# Designing a minibinder against an Oceanospirillaceae phosphatase-like domain

The target is a beta-lactamase hydrolase-like protein from Oceanospirillaceae that contains a phosphatase-like domain, and the sequence used here may cover just one domain. The site consists of two helical stretches and nearby loops, where small and nonpolar side chains lie among several acidic ones.

Target sequence: MSNVVQLDDSYFVAPQLVEADLVSLKSQGFERIINNRPEAESADQPAGESIRAAAEVLGMEYVSNAIDLSKLSQEQVDFQRTALLENKKTLAFCRTGTRSSVLWVLLENGKGGESSDLIAYVSGKGFDLSRCAVAMAPLLKV

Starting binder, 63 residues with three helices: NSNLSPEEEAALRKIARIAHRRIAEQARRNPEAAEAYRRGRYARFFSVEEWFEEVLREYLESQ

Structures and outcomes alike are computed, with nothing measured in a laboratory. Each step makes one or two substitutions in the running best, initially the starting binder. Target residues are always marked as such; all others belong to the binder.

## Helices 1 and 3 and the binding loop

Is the variant with Lys14 to Trp and Val55 to Tyr predicted to outperform the running best? No, it falls far short. Lys14 in helix 1 rests against target Val57, and Val55 in helix 3 against target Glu19 and Ala20, but the variant cannot be placed reliably. Either large ring may crowd the interface, and both are discarded.

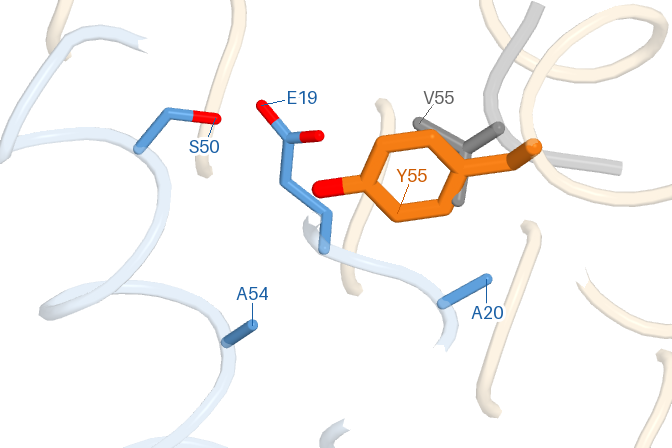
Val55 to Tyr near target Glu19 and Ala20, with the old side chain gray, the new one orange and target residues blue. Only one of the repeated predictions is pictured each time, with dashes for its possible hydrogen bonds; the discussion ignores those that don't recur across predictions.

Will Glu32 to Ala with Glu58 to Tyr let the binder engage the target more strongly? No, predicted binding is about as strong. Position 32 in helix 2 makes no lasting contact either way. In helix 3, Glu58 touches target Val18 near the like charge of target Glu19, whereas Tyr58 meets target Ala20 and Asp21. The binder shifts, and helix 1 gains some contacts while losing others, perhaps an even trade. The starting binder stays.

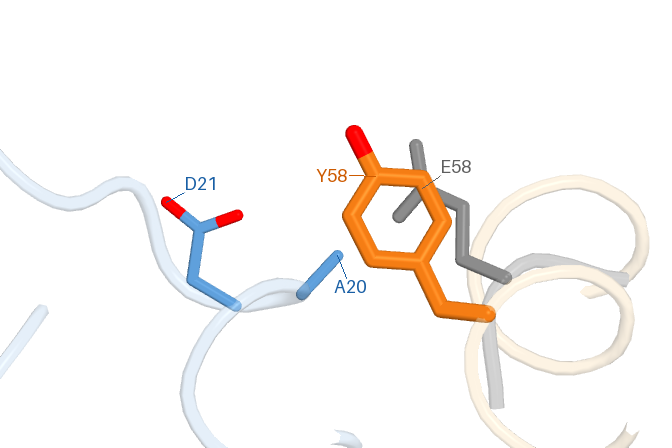
Glu58 to Tyr beside target Ala20 and Asp21.

Is binding lost or gained with Leu12 to Ala and Ile15 to Met? Predicted binding declines sharply, and the pair is dropped. In helix 1, Leu12 grazes target Val23, while Ile15 sits against target Ala54, Val57 and Leu58. The variant finds no dependable position. That nonpolar patch may prefer branched isoleucine to flexible methionine, though shortening Leu12 could also be responsible.

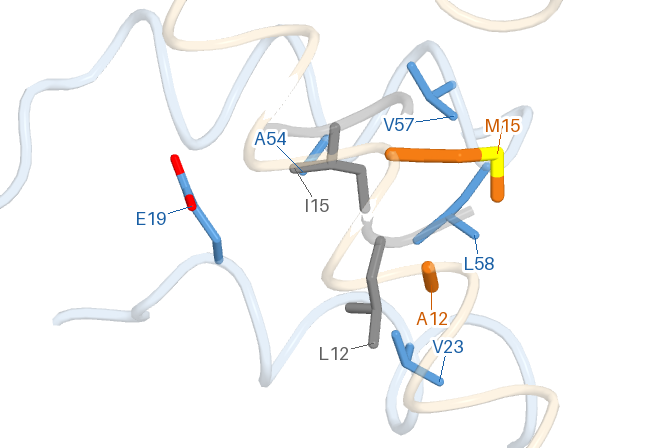
Leu12 to Ala and Ile15 to Met with target Val23, Ala54, Val57 and Leu58.

Do Ile18 to Gly and Tyr42 to Arg improve affinity? No, predicted affinity drops steeply, so neither is kept. Ile18 in helix 1 touches target Ala53. The loop residue Tyr42 lies against target Pro46 and Ala47, and hydrogen-bonds to target Glu19, Ser50 and the backbone of Ala47. The variant's placement is uncertain. Arginine probably cannot reproduce that combination of ring and hydroxyl, and glycine may loosen the helix.

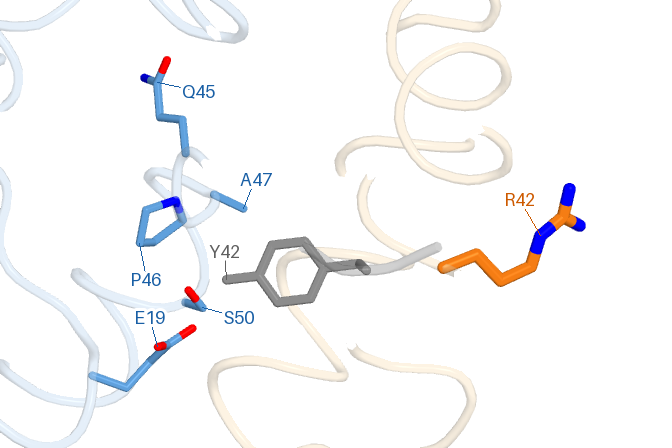
Tyr42 to Arg among target Glu19, Pro46, Ala47 and Ser50.

Would the Ala19 to Pro variant bind better or worse than the running best? Far worse, by prediction, and it is set aside. Ala19 in helix 1 sits against target Ser50; with proline, no convincing complex forms. Proline lacks the backbone hydrogen that a helix relies on, so it probably distorts helix 1 just where it meets the target.

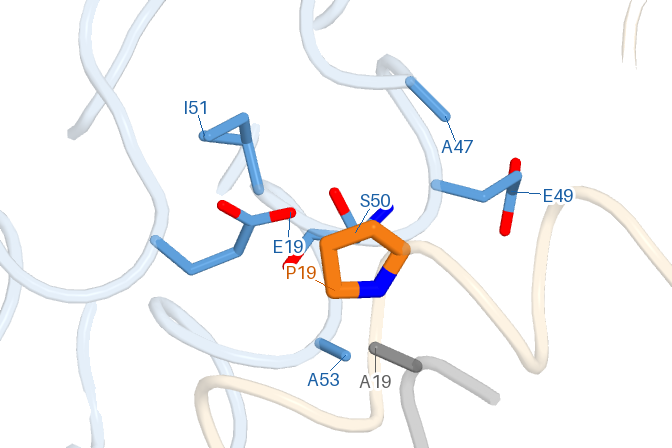
Ala19 to Pro near target Glu49, Ser50 and Ala53.

## The helix 3 face and its surroundings

Does the variant with Val55 to Ile and Tyr59 to Phe outperform the running best? Yes, it is predicted to bind better, and it becomes the running best. In helix 3, Ile55 keeps valine's contacts with target Glu19 and Ala20. Phe59 retains target Val23 but gives up target Ala20, and Tyr42 loses its hydrogen bond to target Ser50. These contacts do not explain the gain, and neither substitution can be credited alone.

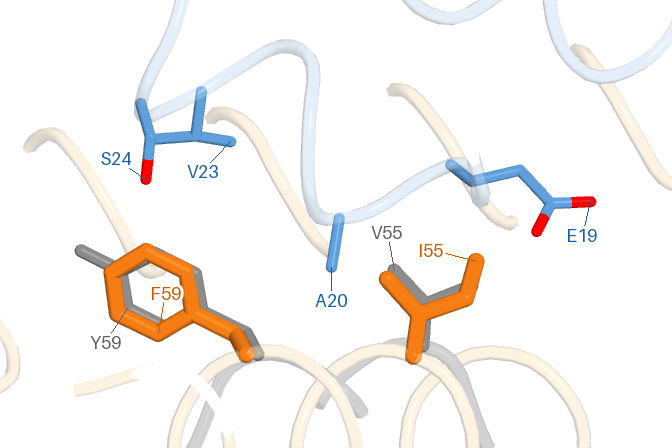
Val55 to Ile and Tyr59 to Phe with target Glu19, Ala20, Val23 and Ser24.

Will Trp51 to Phe let the binder engage the target more strongly? Yes, modelled binding strengthens, and Phe51 is carried forward. Trp51 in helix 3 only brushes target Glu19 and Ser50, whereas phenylalanine settles against target Glu19. The smaller ring may fit this space more comfortably while still offering a flat surface to the glutamate's carbon chain.

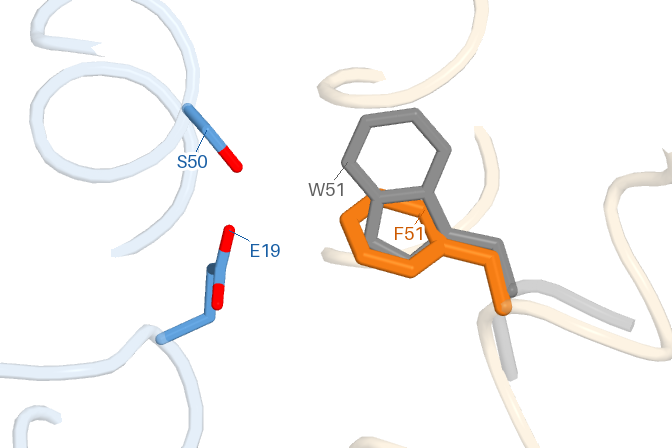
Trp51 to Phe beside target Glu19 and Ser50.

Is binding lost or gained with Glu8 to Phe? Much of the predicted binding is lost, so Glu8 stays. This residue, early in helix 1, makes only glancing contact with target Val23, yet the variant has no reliable placement. So faint a contact does not explain the loss, although glutamate may help stabilize the start of the helix.

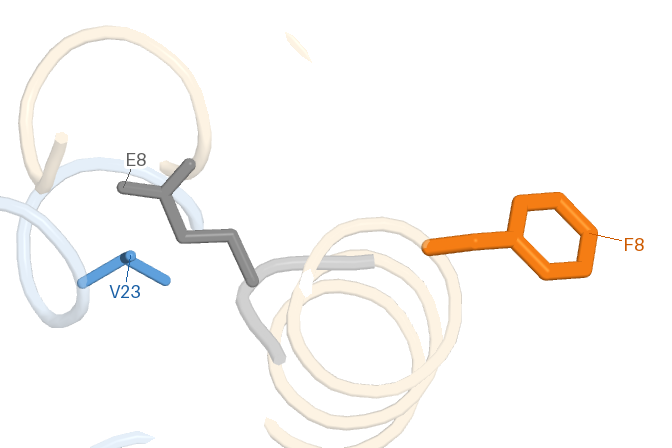
Glu8 to Phe near target Val23.

Do Glu35 to Gly and Phe59 to Arg improve affinity? No, computed affinity drops a long way, and both are rejected. Glu35 in helix 2 has no stable target contact, while Phe59 covers target Val23. The variant's bound position is unresolved. A charged arginine may suit that valine poorly, glycine may weaken helix 2, or both may contribute.

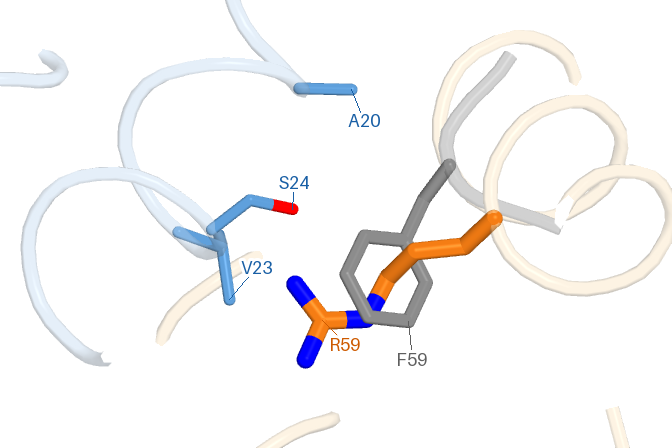
Phe59 to Arg with target Ala20, Val23 and Ser24.

Would the variant with Ala11 to Leu and Phe51 to Leu bind better or worse? It is expected to bind far worse and is not kept. Ala11 in helix 1 skims target Val57 and Leu58, and Phe51 leans on target Glu19. No trustworthy arrangement emerges for the variant. Leucine could be too bulky at position 11 or a poor replacement for the ring at 51.

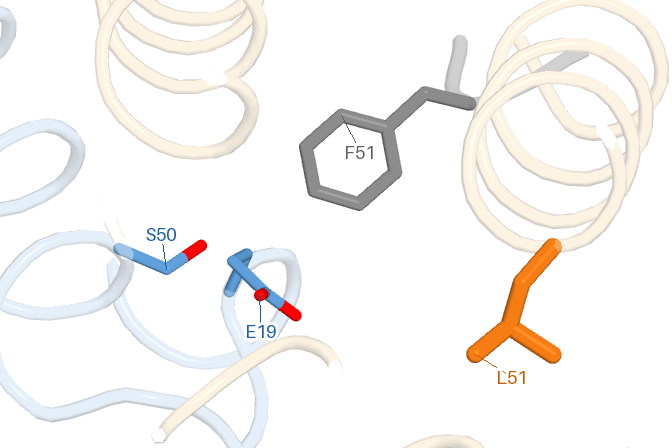
Phe51 to Leu beside target Glu19 and Ser50.

## Helices 2 and 3, on and off the contact surface

Does the Ala33 to Lys variant outperform the running best? Yes, predicted binding improves, and Lys33 joins the running best. Neither side chain at this helix 2 position holds a target contact. Elsewhere, Leu12 picks up target Ala20 as Ile55 eases away from it. Any effect appears indirect: added positive charge might suit this acidic site, but no salt bridge from Lys33 supports that idea.

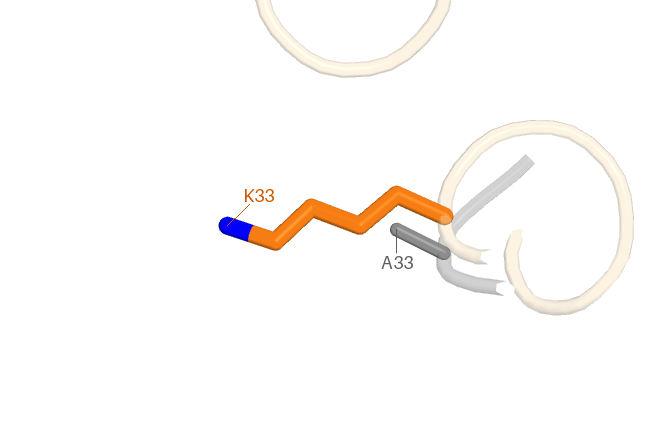
Ala33 to Lys, with no target residue close enough to draw.

Will Ile55 to Val let the binder engage the target more strongly? No, about as strongly in the prediction, so Ile55 stays. Isoleucine now only grazes target Glu19 and Ala20, while valine rests against target Ala20. In this background, either of these branched nonpolar side chains seems adequate.

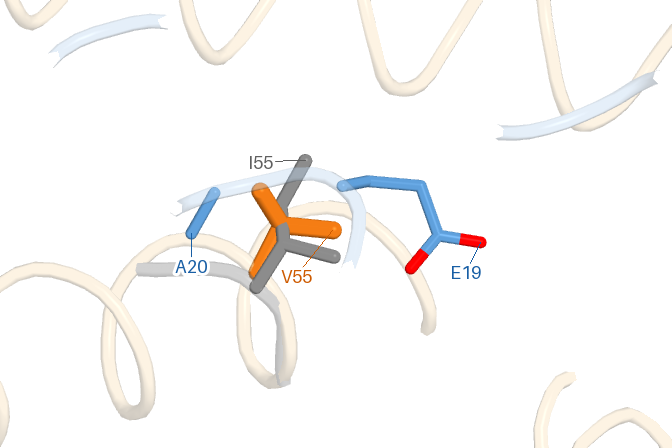
Ile55 to Val beside target Glu19 and Ala20.

Is binding lost or gained with Phe51 to Leu and Ser62 to His? Modelled binding declines, and the running best stands. Leu51 loses the ring's contact with target Glu19. At the end of helix 3, Ser62 brushes target Met1 and Ser24, while His62 has no steady partner. The binder shifts: Ile15 and Ile18 gain contacts, Leu12 and Ala19 lose some, and Arg22 gives up a salt bridge to target Glu49. Both Leu51 variants fare poorly, suggesting that the ring matters, though neither isolates it.

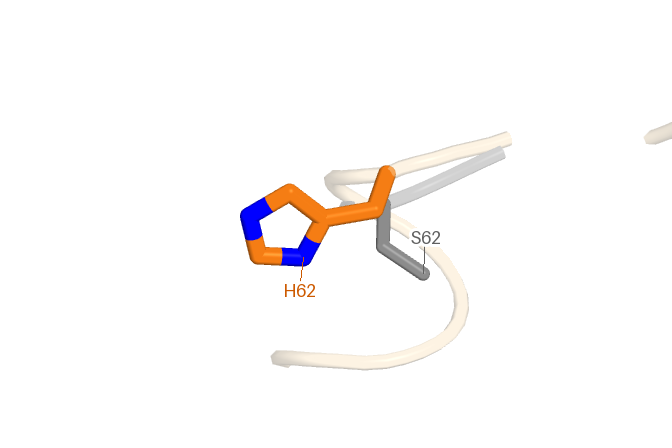
Ser62 to His, with no target residue close enough to draw.

Does Phe59 to Tyr improve affinity? No, predicted affinity is steady, and this step leaves Phe59 in place. Both rings lie against target Val23, so the added hydroxyl appears to bring little benefit or cost.

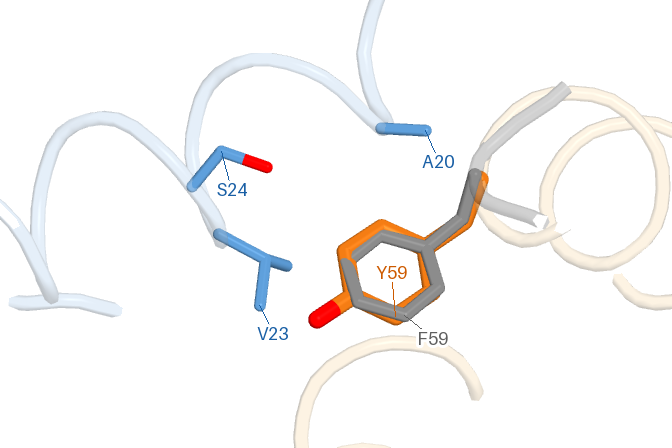
Phe59 to Tyr with target Ala20, Val23 and Ser24.

Would the variant with Phe51 to Arg and Glu58 to Phe bind better or worse? Far worse, as computed, so both are dropped. Phe51 touches target Glu19, and Glu58 lies near that same acid while touching target Val18. The variant cannot be positioned with confidence. Although the charge changes look favorable beside a glutamate, losing the ring at 51 or adding nonpolar bulk at 58 may outweigh them.

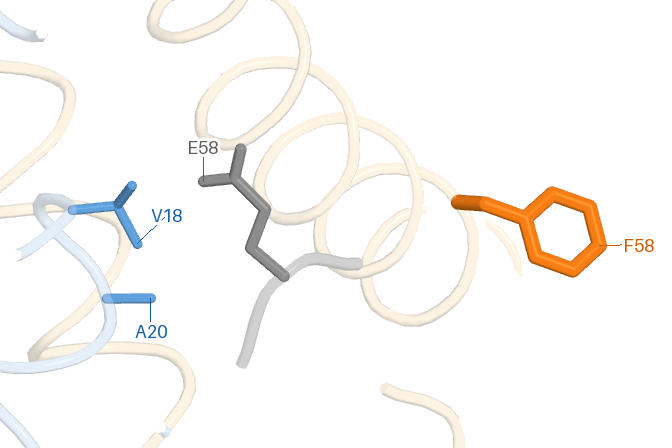
Glu58 to Phe near target Val18 and Ala20.

Does the variant with Glu50 to Ala and Phe59 to Tyr outperform the running best? Yes, it is predicted to bind better, and both substitutions are carried forward. Position 50 in helix 3 has no lasting target contact before or after, while Tyr59 reaches target Ala20 as well as Val23. Tyr59 alone makes little difference to the same design, which points to Ala50, by itself or together with the tyrosine. Removing a negative charge may ease repulsion from the acidic site.

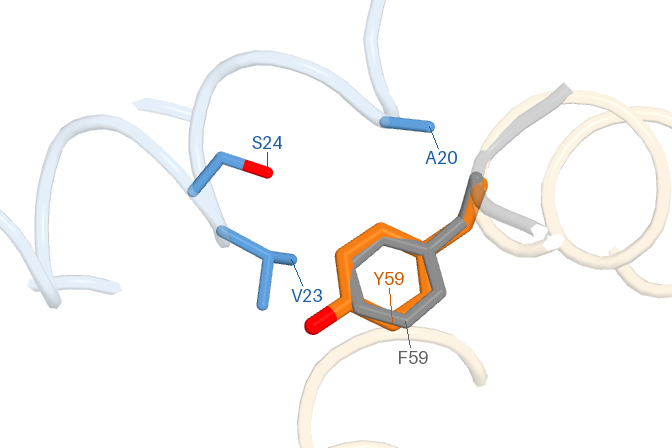
Phe59 to Tyr beside target Ala20, Val23 and Ser24.

Will Tyr59 to His let the binder engage the target more strongly? No, expected binding is much the same, and Tyr59 remains. Histidine keeps the contact with target Val23 but not target Ala20, and Ile18 loses touch with target Val57. A smaller, more polar ring is apparently enough here.

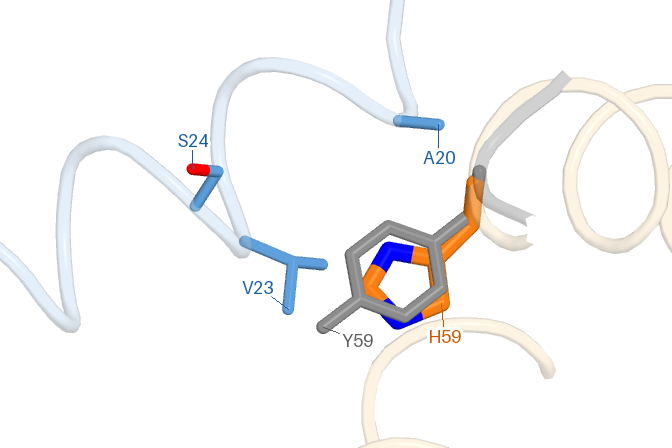
Tyr59 to His with target Ala20, Val23 and Ser24.

## The loop between helices 2 and 3

Is binding lost or gained with Gly40 to Trp and Arg41 to Leu? Predicted binding falls heavily, and neither is kept. Gly40 lightly touches target Ala43. Arg41 forms a salt bridge with target Glu19, lies against target Val18, Asp44 and Pro46, and shares a backbone hydrogen bond with target Ala43. The variant has no dependable placement. Leucine cannot make the salt bridge, and tryptophan may disturb a loop shape that glycine allows.

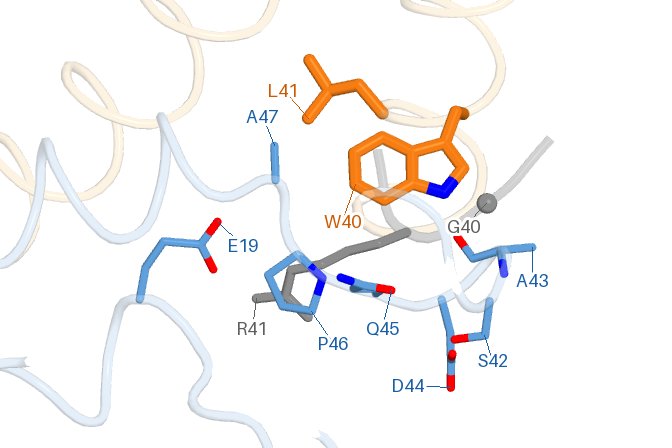
Gly40 to Trp and Arg41 to Leu among target Glu19, Ala43, Asp44 and Pro46.

## The whole interface

The overall best design carries Ala33 to Lys, Glu50 to Ala, Trp51 to Phe and Val55 to Ile, with position 59 back at its original tyrosine. It is predicted to bind far better than the starting binder, and its interface is modelled with confidence.

Final sequence: NSNLSPEEEAALRKIARIAHRRIAEQARRNPEKAEAYRRGRYARFFSVEAFFEEILREYLESQ

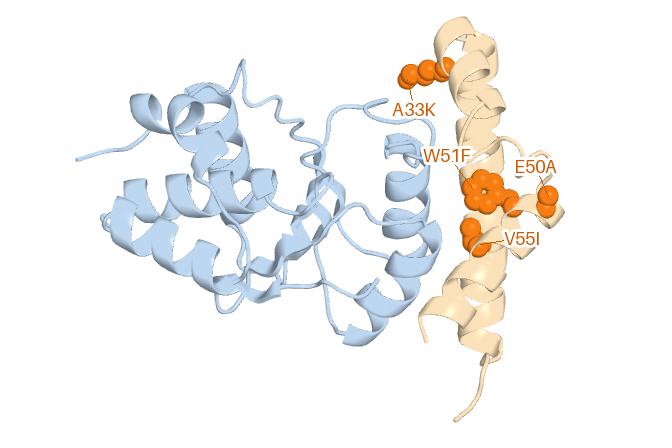
The final complex, with the target pale blue, the binder pale orange and side chains that differ from the start as orange spheres.

The predictions favor a helix 1 that lays branched nonpolar side chains on the target: Leu12 on target Ala20 and Val23, and Ile15 and Ile18 across target Ala53, Ala54, Val57 and Leu58. Small Ala19 fits against target Ser50, and Arg22 pairs with target Glu56. In the loop, they favor keeping the positive charge of Arg41 and the ring and hydroxyl of Tyr42, both of which engage target Glu19, although neither is substituted alone.

On helix 3, they favor phenylalanine at 51, isoleucine or valine at 55, and a ring at 59, where tyrosine, phenylalanine and histidine all serve. Away from the contact surface, Lys33 and Ala50 suggest a benefit from less negative charge, but position matters, since replacing Glu8 with phenylalanine is very costly. Proline at 19 is also one to avoid. On the weaker evidence of paired substitutions, so are glycine within the helices, arginine in place of the interface rings, and added bulk at positions 11, 14 and 40 or a large ring at 55.